The target is a BrnT family toxin from Rhizobiaceae: MREEQSYFSSFEWDELKREANLAKHGIDFPRAASALNGPRLDKPSERNGEIRTLAICPLTDRLIAVVYTMRGDICRIISARAARKNEQRPYRQVYL

The starting design is a 70-residue minibinder: QLGYSLKTIKYKDSEGKTYRGLSVYDADGKPLAFIPLNNVSNPEEKLKEIIDRIEKNYEKLKELFKEMDQ

Folding the sequences together gives this model.
């Protein structure tokens, strides 16, 4: 049984959320989208009727946390922020 | 005994260039990691390194993931 979409060819987001996320966290969703197609660690979760994935991935010289969900083949970005210390640890176990 | 599986994939970027990458899935087939290989000088060595780290640390990764949900 496989969920094999690991490289995302198509992204979407709510434009108001993009603007708010950029103002709050300094991370624009188009840049988070590019980071998702680099090295990343995925943690699937979830419970609110929709499956969400927390991705830990590098952007420039830091790690970010991107929450996304899949809508068919489209990666919908929900939020992007600097990764917290407890989110960076699993990434370091695999990549660093 | 492995609690994960590996798949080499081919993908195209927005400009149509084809690349290879490694997808890692947990025992339930859910995504765990993705490693693009297009900018790696020795992809086989990089694969071995990542696989060894996953193998060595898989139980620790599961613990860390549970802590993130707290």

All structures and binding effects here are computed predictions, not laboratory measurements.

The site centres on a target strand, Arg40 to Pro44, which pairs backbone to backbone with the binder's third strand. Target Ser6, Tyr7 and the Asn37 to Pro39 loop also meet the binder's sheet, while the binder's helix rests on target Pro90, Gln93, Val94 and Tyr95. Each swap changes the parent, meaning the best binder so far.

## Step 1: Asn57Thr

Asn57, in the binder's helix, rests against target Gln93. With threonine here, binding is predicted to stay flat. Thr57 keeps that contact, so either small polar side chain seems adequate. The starting design remains the parent.

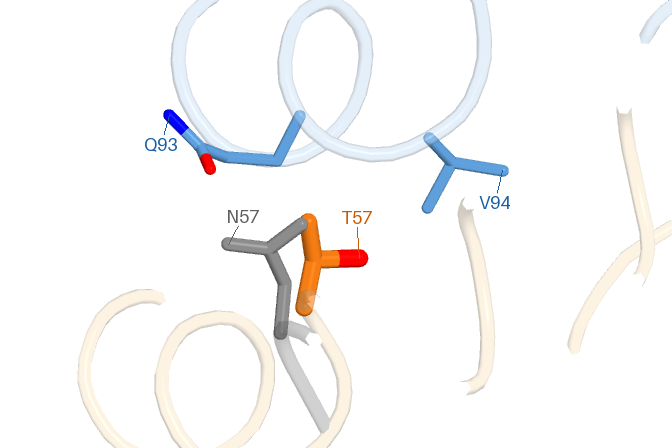
Asn57Thr beside target Gln93 and Val94, with the old side chain gray, the new one orange and target residues blue. These views use one predicted model apiece and draw its polar contacts as dashes; the discussion ignores those that don't recur across predictions.

## Step 2: Asn38Ile

Binder Asn38, in the loop after the third strand, has no stable contact with the target. The variant's predicted grip tightens. Ile38 lies against target Ser6, Tyr7, Asn37 and Gly38, and the binder shifts, bringing its Tyr19 to target Tyr7 while its Ser23 loses a hydrogen bond to target Ser6. Burying a nonpolar side chain probably favors this new position. Asn38Ile is carried forward.

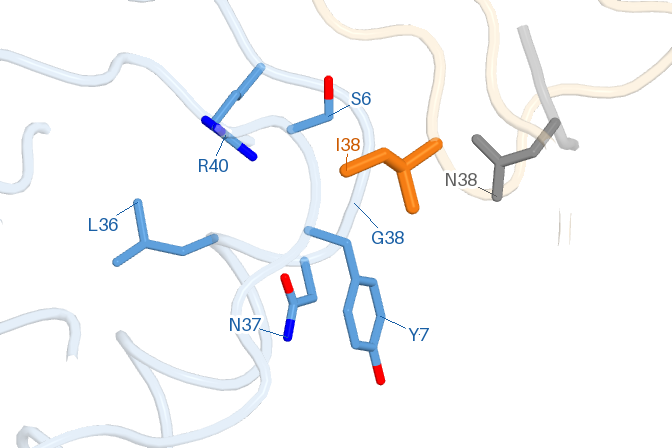
Asn38Ile near target Ser6, Tyr7, Asn37 and Gly38, with the old binder laid onto the new pose.

## Step 3: Ile38Asp

Binder Ile38 covers target Ser6, Tyr7, Asn37 and Gly38. With aspartate, computed affinity comes out behind the parent's. Asp38 finds no lasting partner, and the binder shifts again, recovering some starting contacts. A charged group is probably too costly to bury here. Ile38 stays.

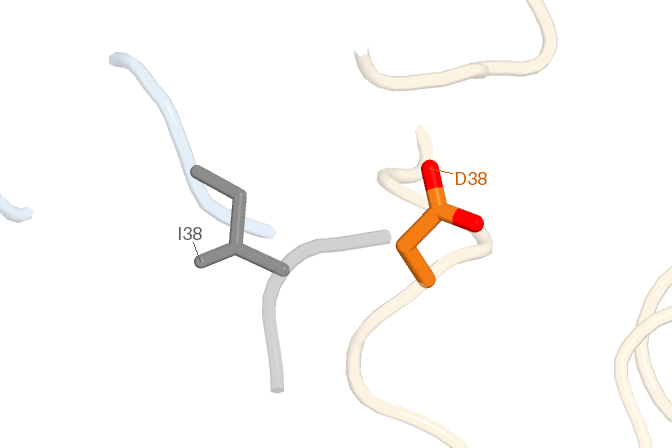
Ile38Asp, with the old binder laid onto the new pose and no target residue near enough to draw.

## Step 4: Pro36Ile

In the parent, third-strand Pro36 touches target Ser6 and Arg40, and its backbone hydrogen-bonds to target Tyr95. With isoleucine, binding is predicted to rise sharply. Ile36 keeps these contacts, reaches target Asp42 and forms a backbone hydrogen bond with target Arg40. Proline lacks a backbone NH, whereas isoleucine supplies one and suits a strand, so better strand pairing is a likely cause. Pro36Ile joins the parent.

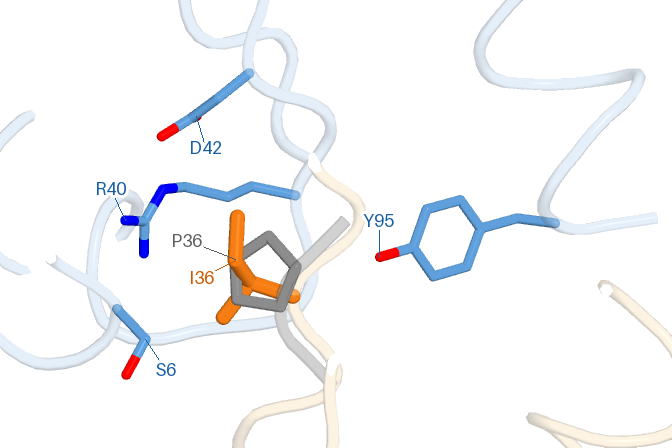
Pro36Ile among target Ser6, Arg40, Asp42 and Tyr95.

## Step 5: Leu37Phe

Leu37, in the binder's loop, leans on target Tyr95. The modelled grip of the phenylalanine variant loosens greatly. Phe37 still meets that tyrosine, but binder Ile36, Lys46 and Met68 lose packing against target Asp42, Tyr95 and Leu41, respectively. The rigid ring may disturb the surrounding fit. The swap is dropped.

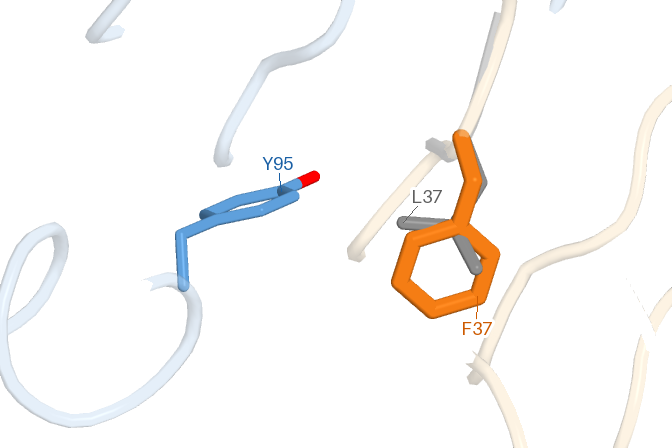
Leu37Phe beside target Tyr95.

## Step 6: Lys46Leu

Lys46, in the binder's helix, touches target Tyr95 and hydrogen-bonds to its backbone. With leucine, predicted affinity comes out even. Leu46 only grazes the tyrosine, suggesting that the lysine's contacts add little. The parent is unchanged.

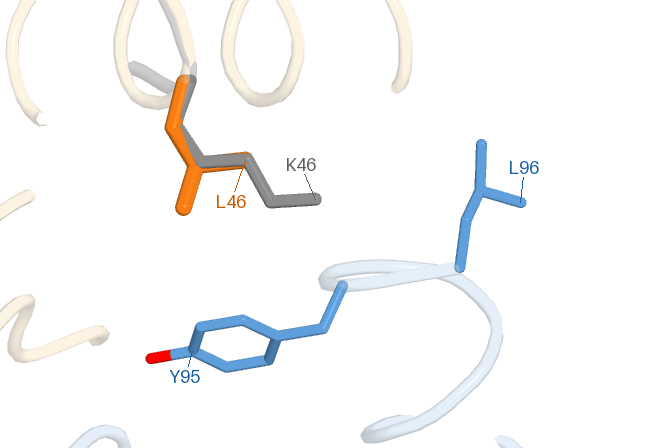
Lys46Leu near target Tyr95 and Leu96.

## Step 7: Phe34Lys

Binder Phe34 now pairs its strand backbone with target Asp42 and lies against that residue and Pro44. With lysine, binding is expected to stay flat. Lys34 loses the packing but keeps the backbone bond, which appears to matter more. Phe34 stays.

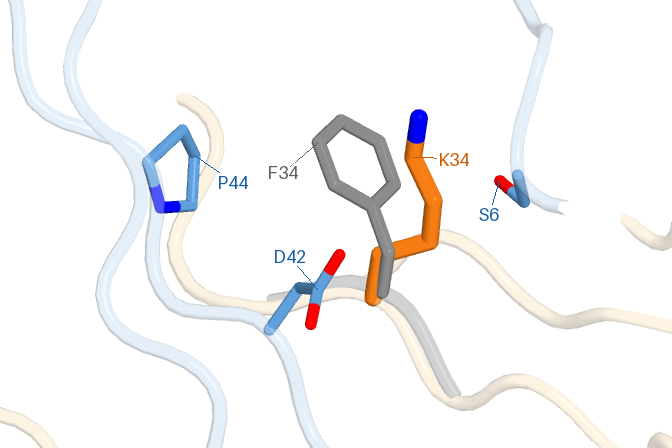
Phe34Lys near target Ser6, Asp42 and Pro44.

## Step 8: Ile38Val

Binder Ile38 sits against target Tyr7, Asn37 and Gly38. With valine, the predicted grip loosens. Val38 still touches target Asn37 and Gly38 but falls short of Tyr7. Nonpolar character alone seems insufficient without the reach of isoleucine's extra carbon. The parent keeps Ile38.

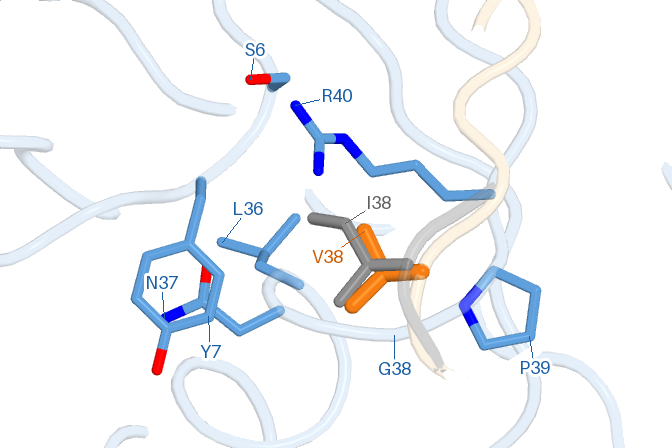
Ile38Val beside target Tyr7, Asn37 and Gly38.

## Step 9: Leu32Tyr

Leu32, on the binder's third strand, only brushes target Lys43 and Pro44. The tyrosine variant falls behind in computed affinity. Tyr32 makes only glancing contact with target Asp42, Lys43 and Pro44, while binder Pro31 comes off target Pro44. The larger ring may unsettle its neighbor without offering useful packing. Leu32 stays.

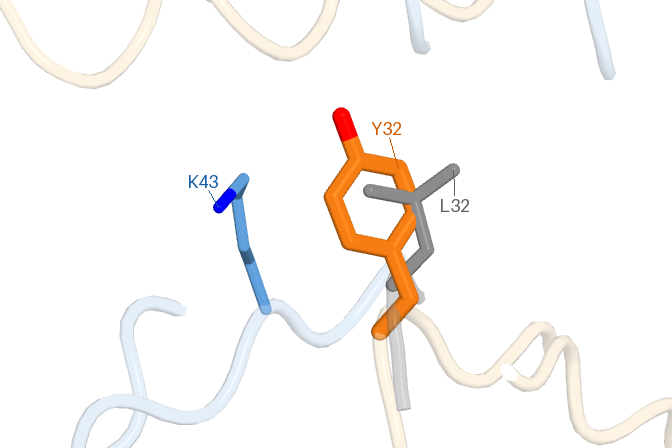
Leu32Tyr near target Lys43.

## Step 10: Asp69Gly

Asp69, in the binder's tail, forms a salt bridge with target Lys43. With glycine, binding is predicted to go up. The Gly69 backbone hydrogen-bonds to target Glu87, and target Lys43 now bonds to the backbones of binder Phe65, Lys66 and Met68. Glycine's flexibility probably lets the tail settle, outweighing the loss of this salt bridge and another between binder Glu67 and target Arg89. Asp69Gly is carried forward.

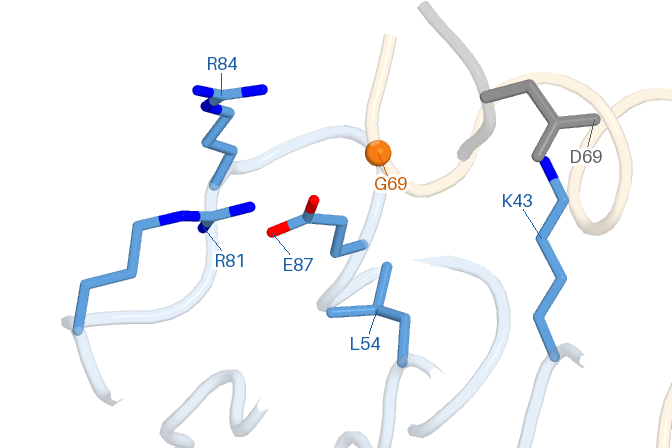
Asp69Gly near target Lys43, Arg84 and Glu87.

## Step 11: Ile35Val

Ile35, on the binder's third strand, nestles against target Leu41, Val94 and Tyr95. With valine, the modelled grip neither tightens nor loosens. Val35 loses target Leu41 but holds Val94 and Tyr95, which apparently suffices. The parent keeps Ile35.

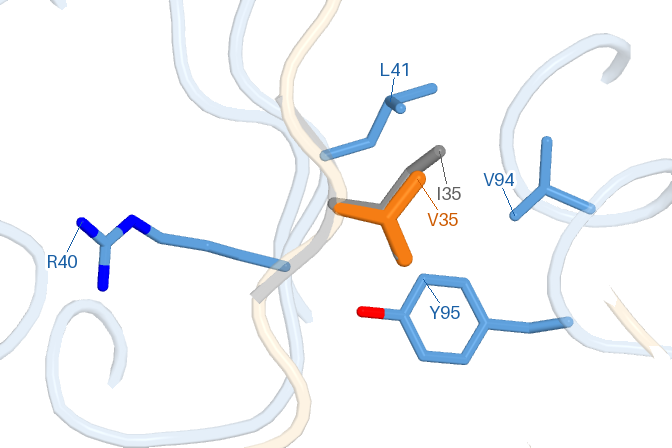
Ile35Val among target Leu41, Val94 and Tyr95.

## Step 12: Pro31Val

Binder Pro31 meets target Pro44 from a loop. The valine variant's predicted affinity is level with the parent's. Val31 makes the same contact, plausibly because it offers a similar small nonpolar surface. The swap is not kept.

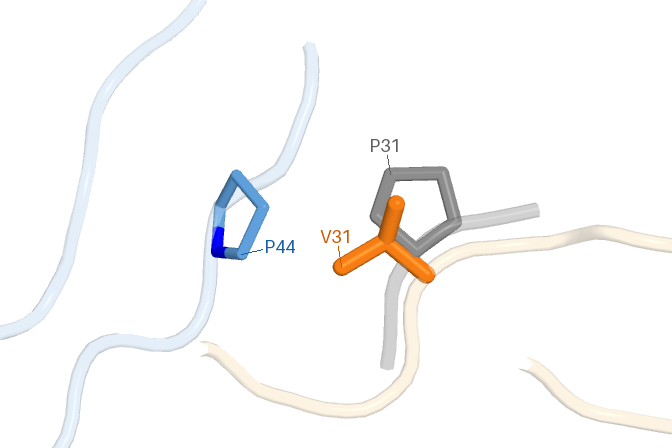
Pro31Val beside target Pro44.

## Step 13: Phe34Lys

This swap returns on the parent carrying Gly69, where Phe34 still contacts target Asp42 and Pro44. Binding is again predicted to stay flat. Lys34 retains the backbone pairing and adds a salt bridge to target Glu4, which may merely offset the lost packing. Phe34 remains.

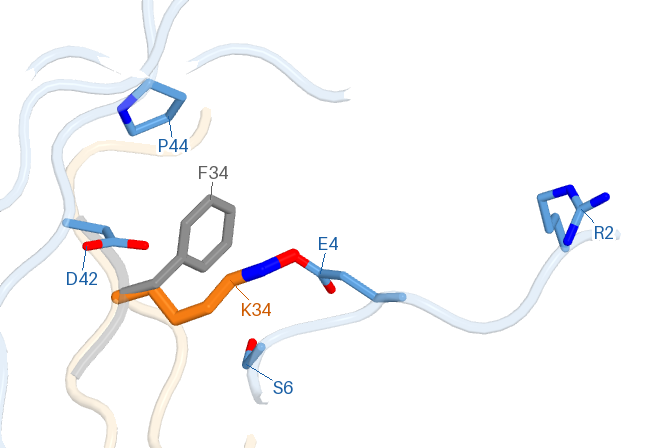
Phe34Lys near target Glu4, Asp42 and Pro44.

## Step 14: Glu67Ala

Glu67, at the end of the binder's helix, hydrogen-bonds through its backbone to target Asn86. With alanine, the computed grip holds steady. Ala67 keeps the bond, so the acidic side chain seems dispensable. The parent stands.

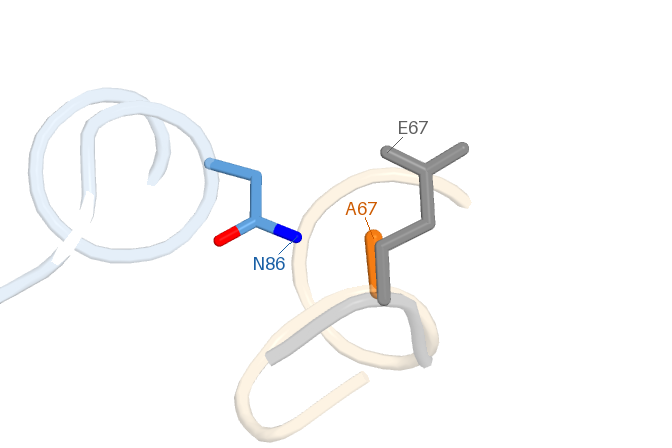
Glu67Ala beside target Asn86.

## Step 15: Phe34Ile

Binder Phe34 lies over target Asp42 and Pro44. With isoleucine, expected affinity comes out even. Ile34 touches target Pro44 and preserves the backbone bond with Asp42. As with lysine, the pairing seems to count for more than the side chain. The swap is set aside.

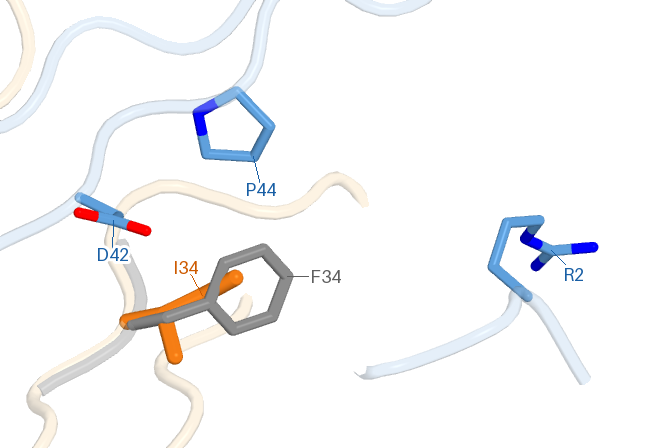
Phe34Ile near target Asp42 and Pro44.

## Step 16: Ile9His

Ile9, on the binder's first strand, touches target Glu3. If histidine replaces it, predicted binding stays about the same. His9 only skims the glutamate, suggesting that this contact contributes little. Ile9 stays.

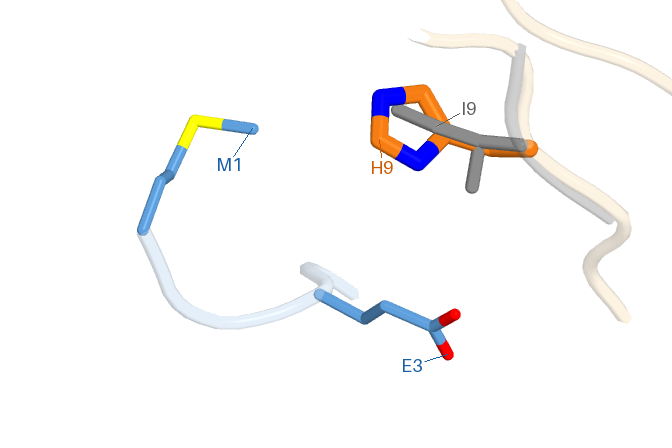
Ile9His near target Met1 and Glu3.

## Step 17: Tyr11Thr

Tyr11, on the same binder strand, spans target Glu3, Gln5 and Ser6. The threonine variant's predicted grip is essentially unchanged. Thr11 reaches only target Ser6, and binder Ile36 loses contact with target Asp42. Broad coverage of the target's N-terminus appears unnecessary. The parent keeps Tyr11.

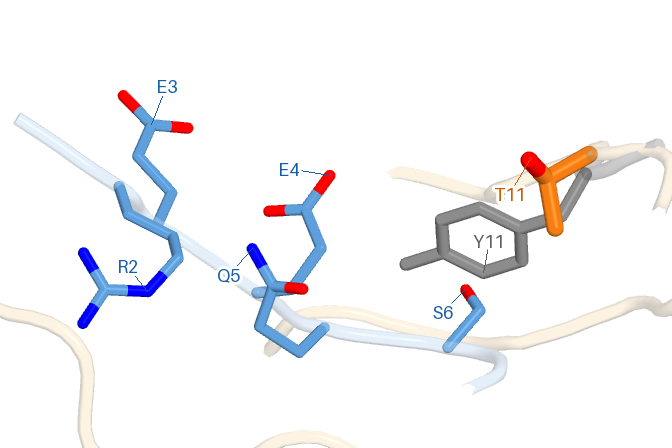
Tyr11Thr beside target Glu3, Gln5 and Ser6.

## Step 18: Leu37His

Binder Leu37 rests on target Tyr95. With histidine, modelled affinity comes out behind. His37 leaves the tyrosine for target Asn37, Gly38 and a hydrogen bond to the Ser6 backbone, while binder Ile35, Ile36 and Ile38 each lose some packing. Taken with Leu37Phe, this suggests that a ring here disturbs neighboring contacts that leucine permits. The swap is dropped.

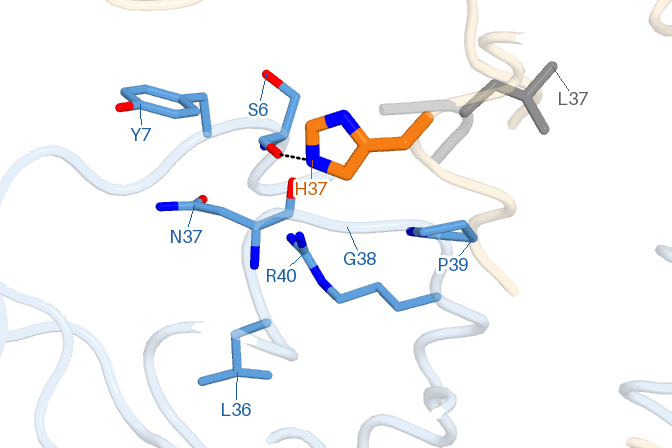
Leu37His near target Ser6, Tyr7, Asn37 and Gly38.

## Step 19: Arg53Pro

Arg53, in the binder's helix, hydrogen-bonds to the backbones of target Gln93 and Val94 and touches Leu96. With proline, binding is predicted to go down. Pro53 makes no lasting contact, and binder Phe65 comes off target Val94. Both the lost bonds and proline's tendency to distort helices could contribute, and this swap cannot separate them. Arg53 stays.

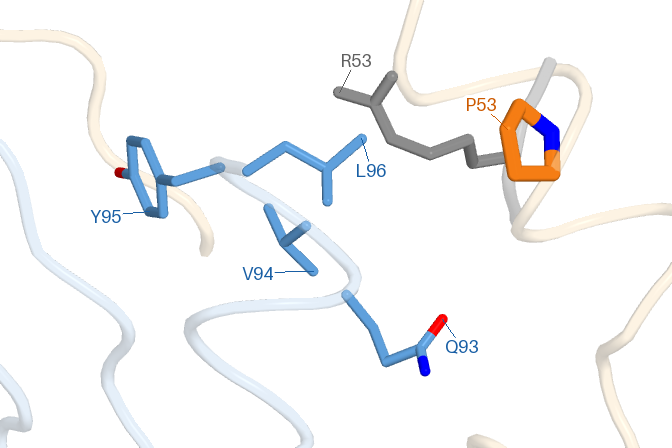
Arg53Pro near target Gln93, Val94 and Leu96.

## The final design and what the target wants

The best design is Pro36Ile + Asn38Ile + Asp69Gly, predicted to bind far better than the start: QLGYSLKTIKYKDSEGKTYRGLSVYDADGKPLAFIILINVSNPEEKLKEIIDRIEKNYEKLKELFKEMGQ

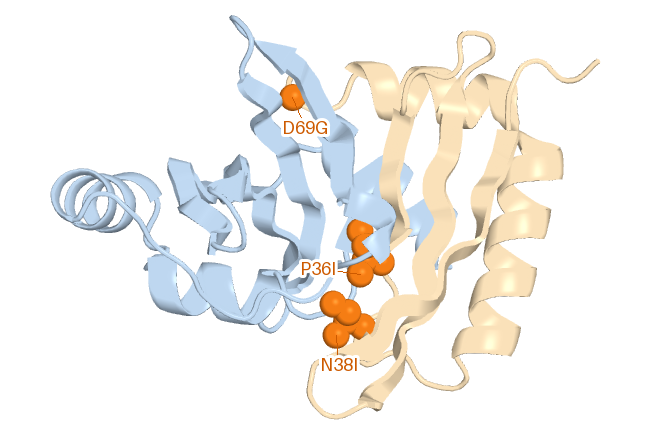
The final complex, with the target pale blue, the binder pale orange and the side chains that differ from the start as orange spheres.

The predictions favor a binder strand that pairs with target Arg40 and Asp42, backed by aliphatic side chains. On the binder, position 36 does much better with isoleucine than proline, probably helped by its free backbone NH. Position 37 favors leucine against target Tyr95, and position 38 favors a nonpolar side chain long enough to reach target Tyr7. Position 35 accepts isoleucine or valine, while position 34 accepts aromatic, aliphatic or basic side chains with its backbone pairing intact.

Beyond that stretch, the predictions favor glycine at binder position 69, where the nearby backbone engages target Lys43 and Glu87, and keeping binder Arg53 against the target's C-terminus. Binder positions 9, 11, 31, 46, 57 and 67 tolerate the swaps tried, without gain. The choices to avoid, as modelled, are proline at 36 or 53, phenylalanine or histidine at 37, asparagine, aspartate or the shorter valine at 38, and tyrosine at 32.